Redesigning a minibinder for bacterial CysQ

The target is the bacterial 3'(2'),5'-bisphosphate nucleotidase CysQ.

Target sequence: MLRRFDTATRTPDDLRDLVRAIHANDDASLAVLRPLLTQARPGARWVEDELEGGALPAGEWWLVDAVEGNVNHVHGLAEWGVSATLIRDNAPVLTAIYEPVAQRLHSALRGGGAAWLNGVPMRASTKTELRAAIVATGQAKPGESEATWRRLGVSITAMLRAALVVRATVPATFQLAQVAAGQIDGFWQYSNVRSGQAAGALLVAEAGGIVTDLRGEPWTLASDDFLACAPGIHGEFVDALREVA

Starting binder: MEDEIKEELEEKVDKYLKKRKKDGESDDVIVFDALEIIIKAVGFDKDDEEIKKKVFKYYKIFKKEN

The predicted pose of the binder on its target:
Amino acid sequence: MLRRFDTATRTPDDLRDLVRAIHANDDASLAVLRPLLTQARPGARWVEDELEGGALPAGEWWLVDAVEGNVNHVHGLAEWGVSATLIRDNAPVLTAIYEPVAQRLHSALRGGGAAWLNGVPMRASTKTELRAAIVATGQAKPGESEATWRRLGVSITAMLRAALVVRATVPATFQLAQVAAGQIDGFWQYSNVRSGQAAGALLVAEAGGIVTDLRGEPWTLASDDFLACAPGIHGEFVDALREVA
Amino acid sequence: MEDEIKEELEEKVDKYLKKRKKDGESDDVIVFDALEIIIKAVGFDKDDEEIKKKVFKYYKIFKKEN
């Protein structure tokens, strides 16, 4: 994947060429990942559509985003990587996110006692006031509904009032890794995206953060929305978004 | 050459998984350590044998500490 990034001669001119370049990147990544991950856990099945929400059948599943931030890769922007999460009975058991350009490996094992960045323990922040927080959101997937876009816009306005700074960057999953690292304080999202949310949920939880839906209820793969944040700001975060319809 | 690097990596992962199962370690810990190696392999410059060697060396050290 690094050679494909370094040797890209030109940004694609239109949407068709963009989509073709994105698919070529996914195929190159999957050609390495899928056989190796299948070999590492032969009993695990493979999720074919990582963007599709909802519960999985019982058992073990590999939930993989072959190129996180694929649009960034195609455009020569460095913020791209890979995520892989083993799901057992609809719960994340182990995850890693790797950024080849930045050489950052975020990882967590359920009950492992920490989340790690390059082998160093991460901790969610200790902030207790939302007005002092850096919070993040973003588009969950291409072609989201008009209702989702409208809710996202209204929610950004609400959080501009309530928080210190609002960020919206691509890929959204790296913002969750930043929450786990205590670099930013929270993340919210109005869609269900199993790959990024499952990876982020385990990282944040093992780093001592809180993971819920936007109503403050326990998050699951079946949840329609997502909140992960520093434990001290969770109540204010839920309150600030309560009136967004 | 890409196929040769991929095949070498698959063989190393297989040997590692068999050895750890034989030693009676937790399957989740074994798979987690393998994931950290595998996921870095996608980031390889396939022509950079030095980076590939470093990843496998790092993996051996990490295993001994856990």

All structures and changes in binding described here are predictions, not measurements.

What do Val13Phe and Phe32Tyr do to the starting binder? Predicted binding stays about the same. In the binder's first helix, position 13 gives up a faint contact with the target's Gln39. In its second, Tyr32 keeps most of phenylalanine's contacts on the target's strands, losing Trp116 but hydrogen-bonding to Ser107, apparently an even trade. The starting binder remains the template, the design that receives the next substitutions.

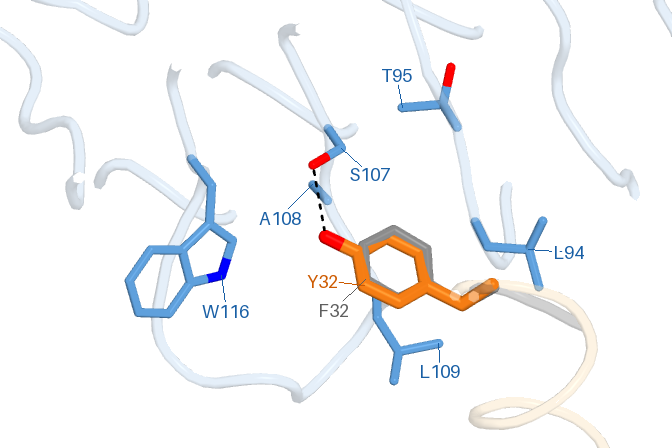
Phe32Tyr near the target's Leu94, Ser107 and Trp116, with the old side chain gray, the new one orange and target residues blue. Throughout, dashed lines are the polar contacts of just the one model drawn; only those that persist from model to model count as bonds in the text.

How about Val13Ile with Lys46Phe? The design comes out level in the prediction. Ile13 finds no lasting partner, and Phe46, replacing an unengaged lysine at the end of the second helix, only grazes the target's Val32. Neither greasy side chain finds much to cover, and the template stands.

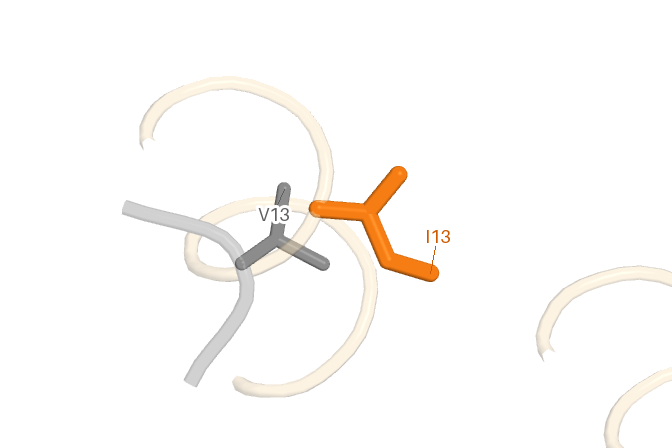
Val13Ile, with the old binder overlaid on the new pose and no target residue near enough to draw.

What if Lys46Phe is paired with Gly43Met? Again, the modelled interaction hardly changes. Where glycine offered no side chain, Met43 reaches the target's Trp80, Gly81, Val82, Tyr98 and Pro100, while Phe46 makes no stable contact. The contacts don't explain why this extra packing brings no gain. Neither substitution is kept.

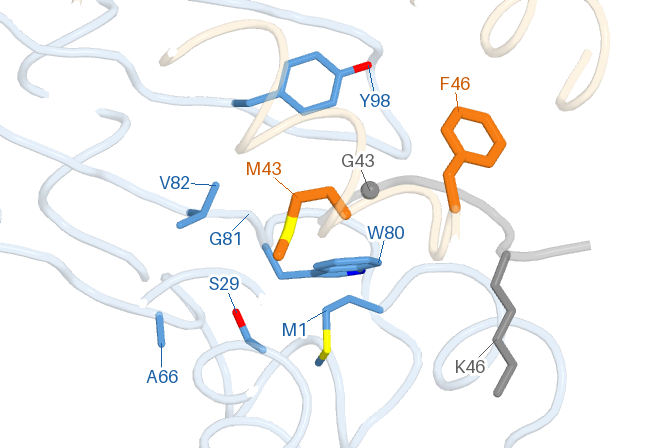
Gly43Met and Lys46Phe, with target residues including Trp80, Val82 and Tyr98.

What happens with Val29Leu and Leu35Arg, both in the second helix? This design is expected to be a much weaker binder. Leu35 lay against the target's Trp62, Thr95 and Ala96, whereas Arg35 sits by Leu105 and Ser107 in a different binding pose. Position 29 loses only a glancing contact. A charge on a largely nonpolar patch is the likelier culprit, though the two changes aren't separated.

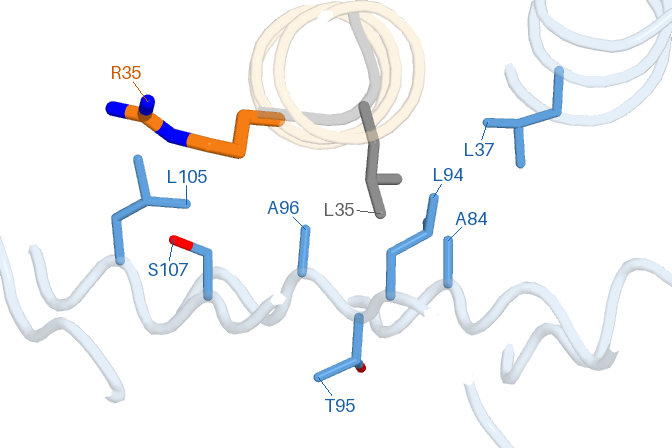
Leu35Arg among the target's Thr95, Ala96, Leu105 and Ser107.

How do Val29Trp and Asp47Val fare? Predicted binding is weaker. Trp29 spreads over the target's Leu109, Gly112 and Trp116, and Val47, in the loop after the second helix, swaps a faint contact with target Arg3 for one with Val32. But the binder shifts, and its Ile39 leaves target Ile97. The new contacts may come at the expense of the overall fit.

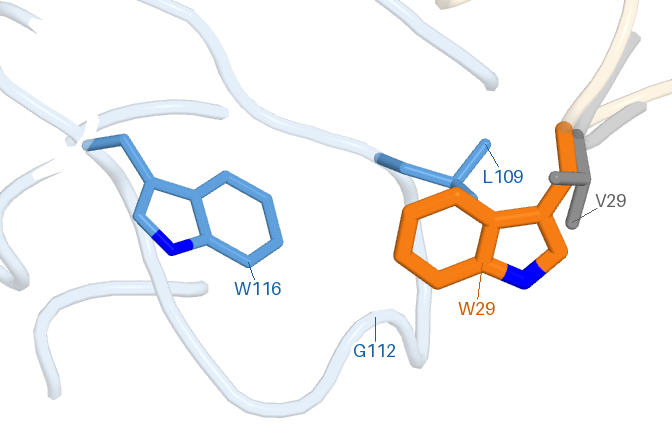
Val29Trp beside the target's Leu109, Gly112 and Trp116.

Do Asp14Leu and Lys46Val make a difference? The prediction shows essentially none. Leu14 skims the target's Gln39 just as aspartate did, and Val46 only brushes target Arg3. Both stay at the margin of the interface, so the starting binder is still the template.

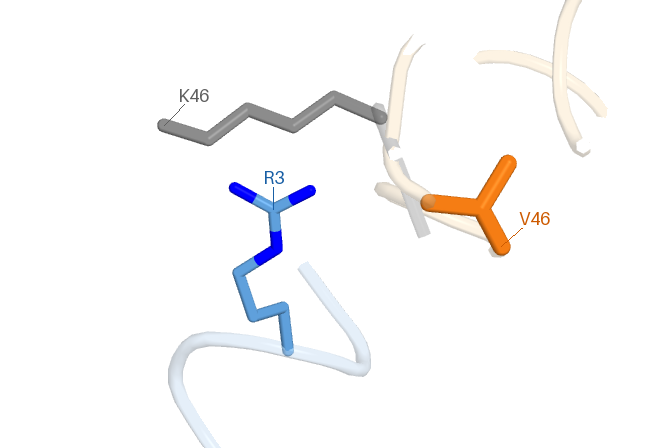
Lys46Val near the target's Arg3.

What about Lys46Phe together with Asp47Leu? The pair is predicted to strengthen binding. Previously these positions did little. Now Phe46 nestles among the target's Leu2, Asn25, Ser29, Val67, His73 and Trp80, and its backbone hydrogen-bonds to that of target Phe5. Leu47 rests on Trp80, Pro100 and Val101, nonpolar loop residues that should suit it better than aspartate. Since Phe46 found no such site in earlier designs, leucine may help seat it, although Asp47Leu is not tested alone. This becomes the template.

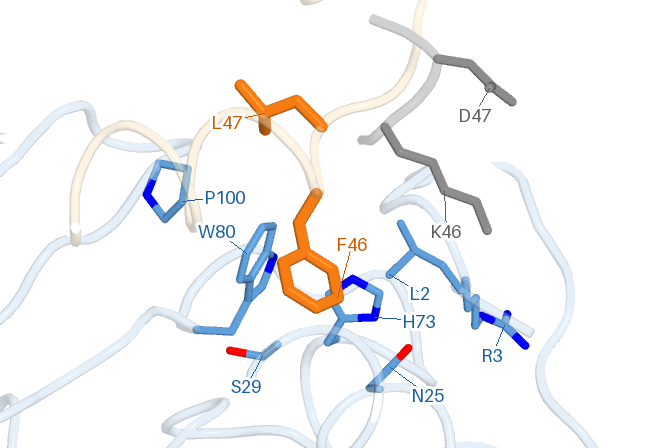
Lys46Phe and Asp47Leu near the target's Leu2, Asn25, Ser29, Trp80 and Pro100, with the old binder overlaid on the new pose.

How does this template respond to Leu35Ile and Phe46Asn? The modelled interaction gets much weaker. Small, polar Asn46 holds none of the ring's contacts. Ile35 leaves the target's Trp62, Ala84, Thr95 and Ala96 for Leu105, and the binder docks differently. Isoleucine is as greasy as leucine but branches closer to the backbone, so shape may matter too. Either change could be responsible.

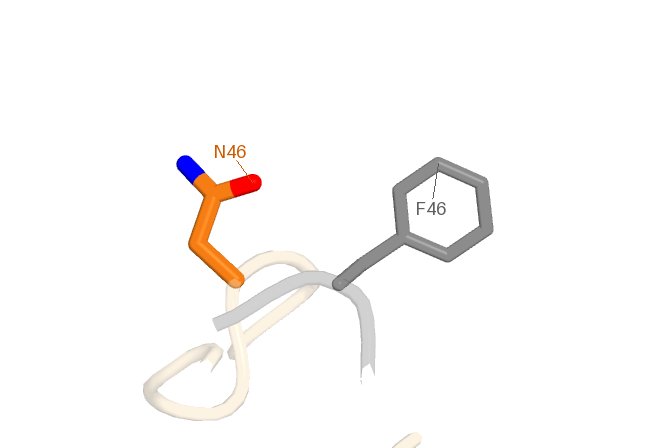
Phe46Asn, with the old binder overlaid on the new pose and no target residue close enough to show.

And Leu35Gln with Asp45Glu? The design falls far behind in the prediction. Gln35 abandons leucine's patch, touching the target's Leu105 and hydrogen-bonding to Ser107 as the pose shifts. Glu45 keeps aspartate's charge but loses its salt bridge and backbone hydrogen bond with target Arg4. All three replacements for Leu35 have left the same patch, suggesting a specific fit, though each came with a second substitution.

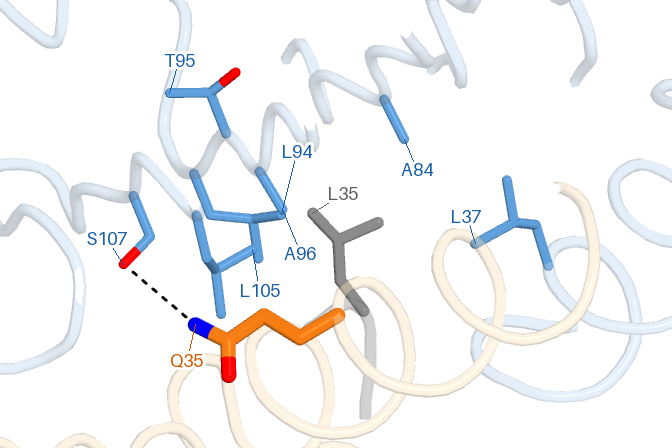
Leu35Gln with the target's Ala84, Ala96, Leu105 and Ser107.

What does Gly43Met do alongside Asp48Gly? This design is expected to be a stronger binder. Met43 lies against the target's Trp80, Gly81, Val82, Tyr98 and Pro100, a largely nonpolar surface that glycine hardly reached. Gly48, in the binder's loop, preserves the backbone hydrogen bond to target Phe5 while removing a negative charge near target Asp6. Better filling and less repulsion could both contribute, and since Met43 brought no gain in its earlier setting, it can't take sole credit. Both substitutions join the template.

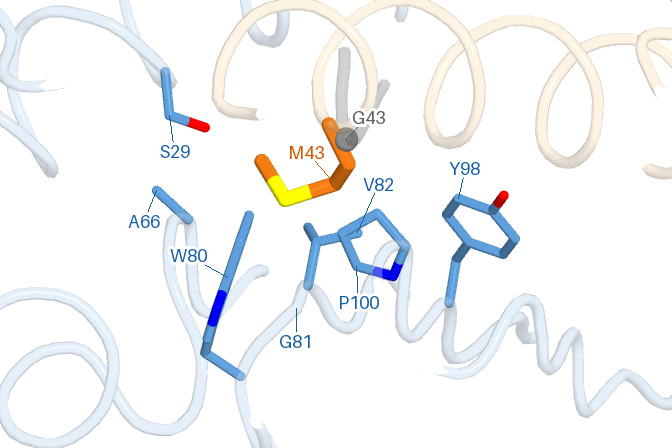
Gly43Met with the target's Trp80, Gly81, Val82, Tyr98 and Pro100.

What comes of Glu10Gln and Val42Thr? They are predicted to weaken binding. Gln10 retains glutamate's contacts with the target's Leu36 and Gln39, and Thr42 still meets target Val32 and Leu33. Threonine resembles valine in shape but brings a hydroxyl to those greasy helix residues, which may be costly. The binder's Asp45 also loses its salt bridge to target Arg4.

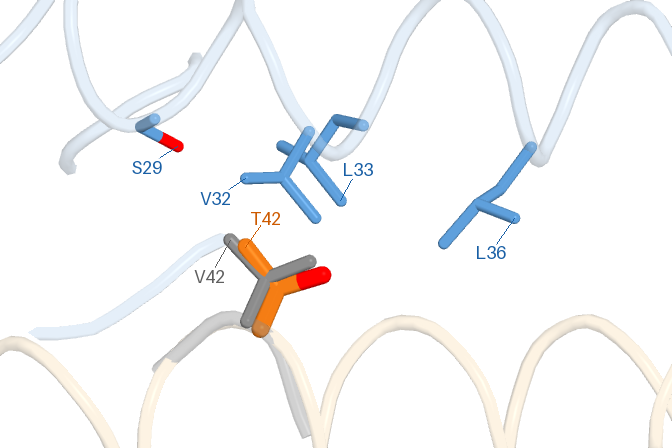
Val42Thr beside the target's Ser29, Val32, Leu33 and Leu36.

What if Val42Thr comes with Phe32Leu instead? Predicted binding is again weaker. Phe32 spanned the target's Leu94, Ser107, Ala108, Leu109 and Trp116, but Leu32 reaches only Leu94. Thr42 keeps valine's partners and adds target Ser29. The smaller footprint at 32 and the polarity at 42 are both plausible costs.

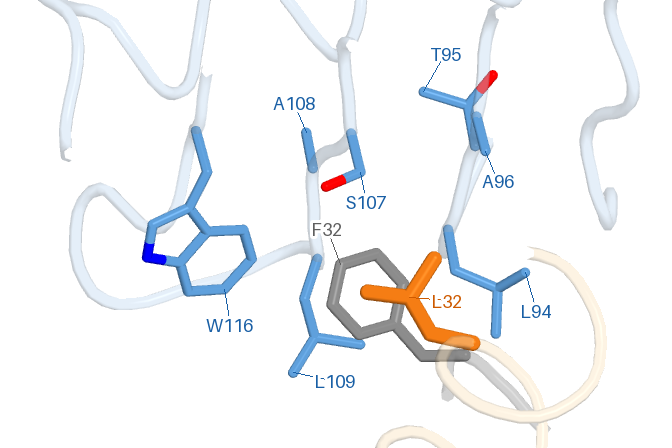
Phe32Leu with the target's Leu94, Ser107, Leu109 and Trp116.

And the remaining pairing, Glu10Gln with Phe32Leu? It too comes out behind in the prediction. Gln10 has the same contacts as glutamate, while Leu32 is once more confined to the target's Leu94, and the binder's Val31 loses target Arg41. Given that tyrosine was tolerated at 32, this broad surface seems to favor an aromatic ring. The template keeps Glu10, Phe32 and Val42.

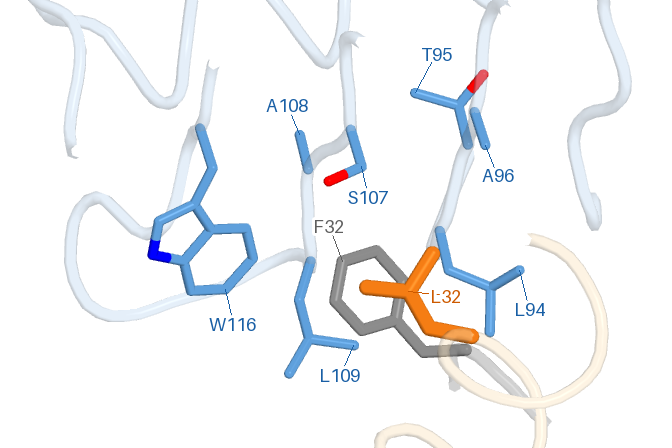
Phe32Leu in this pairing, near the target's Leu94, Ala108, Leu109 and Trp116.

How does the template take Asp14Tyr and Phe46His? The result is expected to be a far weaker binder. Tyr14 turns a faint contact with the target's Gln39 into packing and a backbone hydrogen bond. His46, however, leaves phenylalanine's site and touches only target Arg4, while the binder's Val42 comes off target Val32 and Leu33. As with asparagine, a more polar side chain seems unable to hold that site.

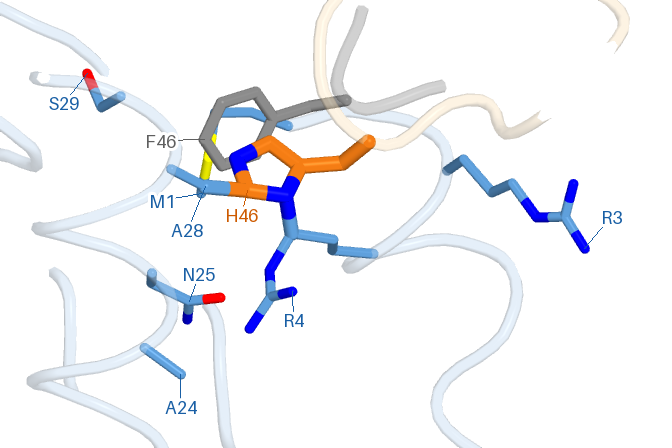
Phe46His near the target's Arg4, Asn25, Ala28 and Ser29, with the old binder overlaid on the new pose.

What is the effect of Leu9Phe and Ala34Met? The modelled interaction weakens sharply. Phe9, in the first helix, meets the target's Leu36 as leucine did, and Met34, in the second, only grazes target Ala40 as alanine did. The pose shifts, and the binder's Met1 and Leu17 lose target Val32 and Gln39, respectively. Added bulk may disturb how the helices sit, but the contacts give no clear cause.

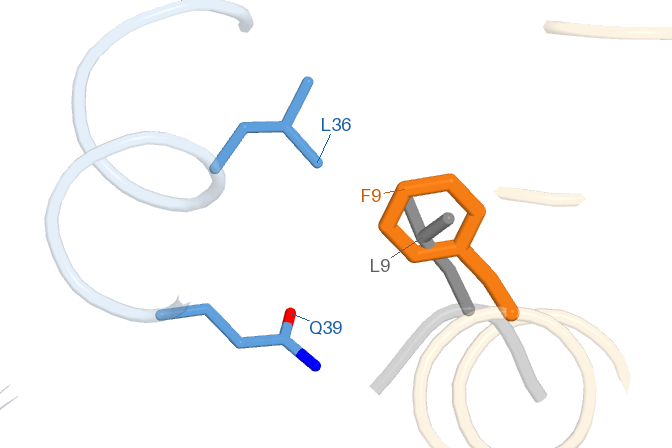
Leu9Phe by the target's Leu36 and Gln39, with the old binder overlaid on the new pose.

Where do Asp28Glu and Met43Glu lead? Predicted binding is much weaker. Glu28 preserves the salt bridge to the target's Arg88. Glu43 hydrogen-bonds to target Tyr98 and Gln103 but gives up methionine's contacts with Trp80, Gly81 and Val82. Those bonds probably don't repay the cost of bringing a charge onto a mostly nonpolar surface.

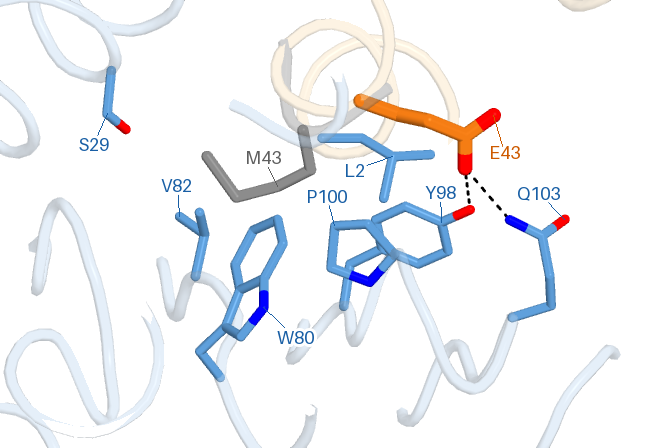
Met43Glu with the target's Trp80, Val82, Tyr98 and Gln103.

How about Val42Thr with Tyr58Thr? This pair is predicted to weaken binding. Thr42 stays on the target's Val32 and Leu33, while position 58, in the third helix, loses a faint contact with target Gln103. The binder's Asp45 also lets go of target Arg4. All three designs with Thr42 trail in the prediction, which points to a preference for nonpolar valine without isolating it.

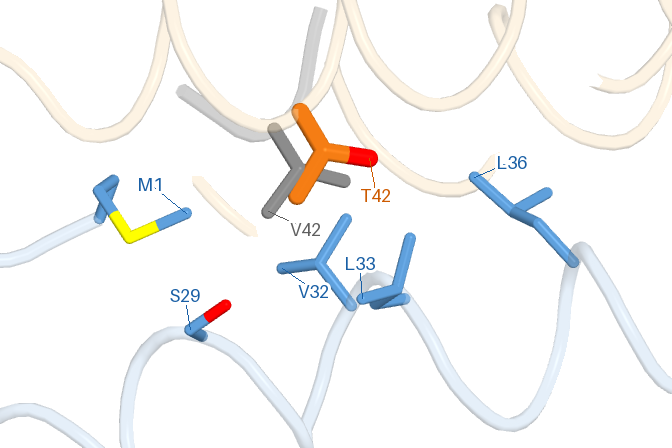
Val42Thr in this pairing, next to the target's Val32, Leu33 and Leu36.

What do Met1Phe and Val13Arg bring? The design comes out far behind in the prediction. Phe1 loses methionine's contact with the target's Val32. Arg13 hydrogen-bonds to the backbone of target Gln39 and touches Ala40, but leaves Leu36. The pose shifts, and the binder's Lys6 and Glu10 lose their hydrogen bonds to the target. The first helix appears to be unseated, though either substitution could be the cause.

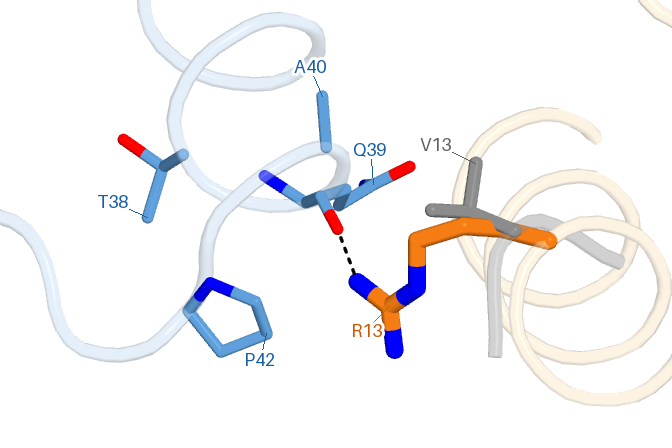
Val13Arg near the target's Gln39 and Ala40, with the old binder overlaid on the new pose.

The best design overall carries Gly43Met, Lys46Phe, Asp47Leu and Asp48Gly. It is expected to be a much stronger binder than the start, and its interface is modelled with confidence.

Final binder: MEDEIKEELEEKVDKYLKKRKKDGESDDVIVFDALEIIIKAVMFDFLGEEIKKKVFKYYKIFKKEN

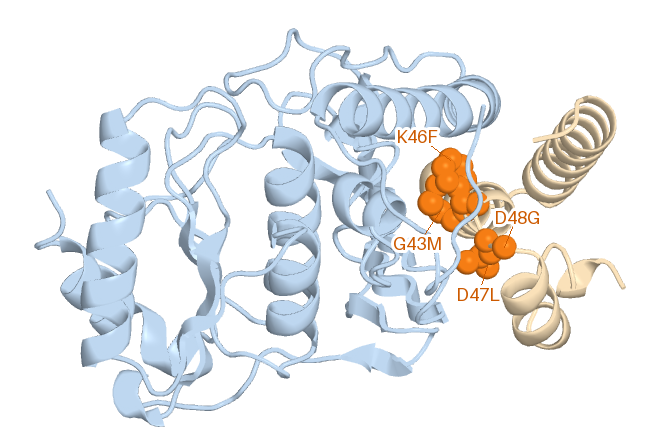
The final complex, with the target pale blue, the binder pale orange and the side chains that differ from the start as orange spheres.

The predictions favor a binder whose second helix lays nonpolar side chains along CysQ's strands and adjoining helix. That means an aromatic ring at 32 over the target's Leu94, Leu109 and Trp116, leucine at 35 against Trp62 and Ala96, and valine at 42 against Val32 and Leu33. The binder's Val31, Ile38 and Ile39 complete this face, and its Asp27, Asp28 and Asp45 pair with the target's Arg41, Arg88 and Arg4.

The predicted gains cluster where that helix ends: Met43 and Leu47 against the target's Trp80 and Pro100, Phe46 between its N-terminal loop and the helix bearing Asn25 and Ser29, and an uncharged Gly48 near its Asp6. These are best treated as a group, since Met43 and Phe46 gave no predicted benefit without the loop substitutions.

The predictions argue against replacing Leu35, shrinking Phe32, or putting polar side chains at 42, 43 or the seated 46, with the caveat that every substitution came in a pair. They also give no reason to enlarge residues in the first helix, or to trade nonpolar packing for a new hydrogen bond.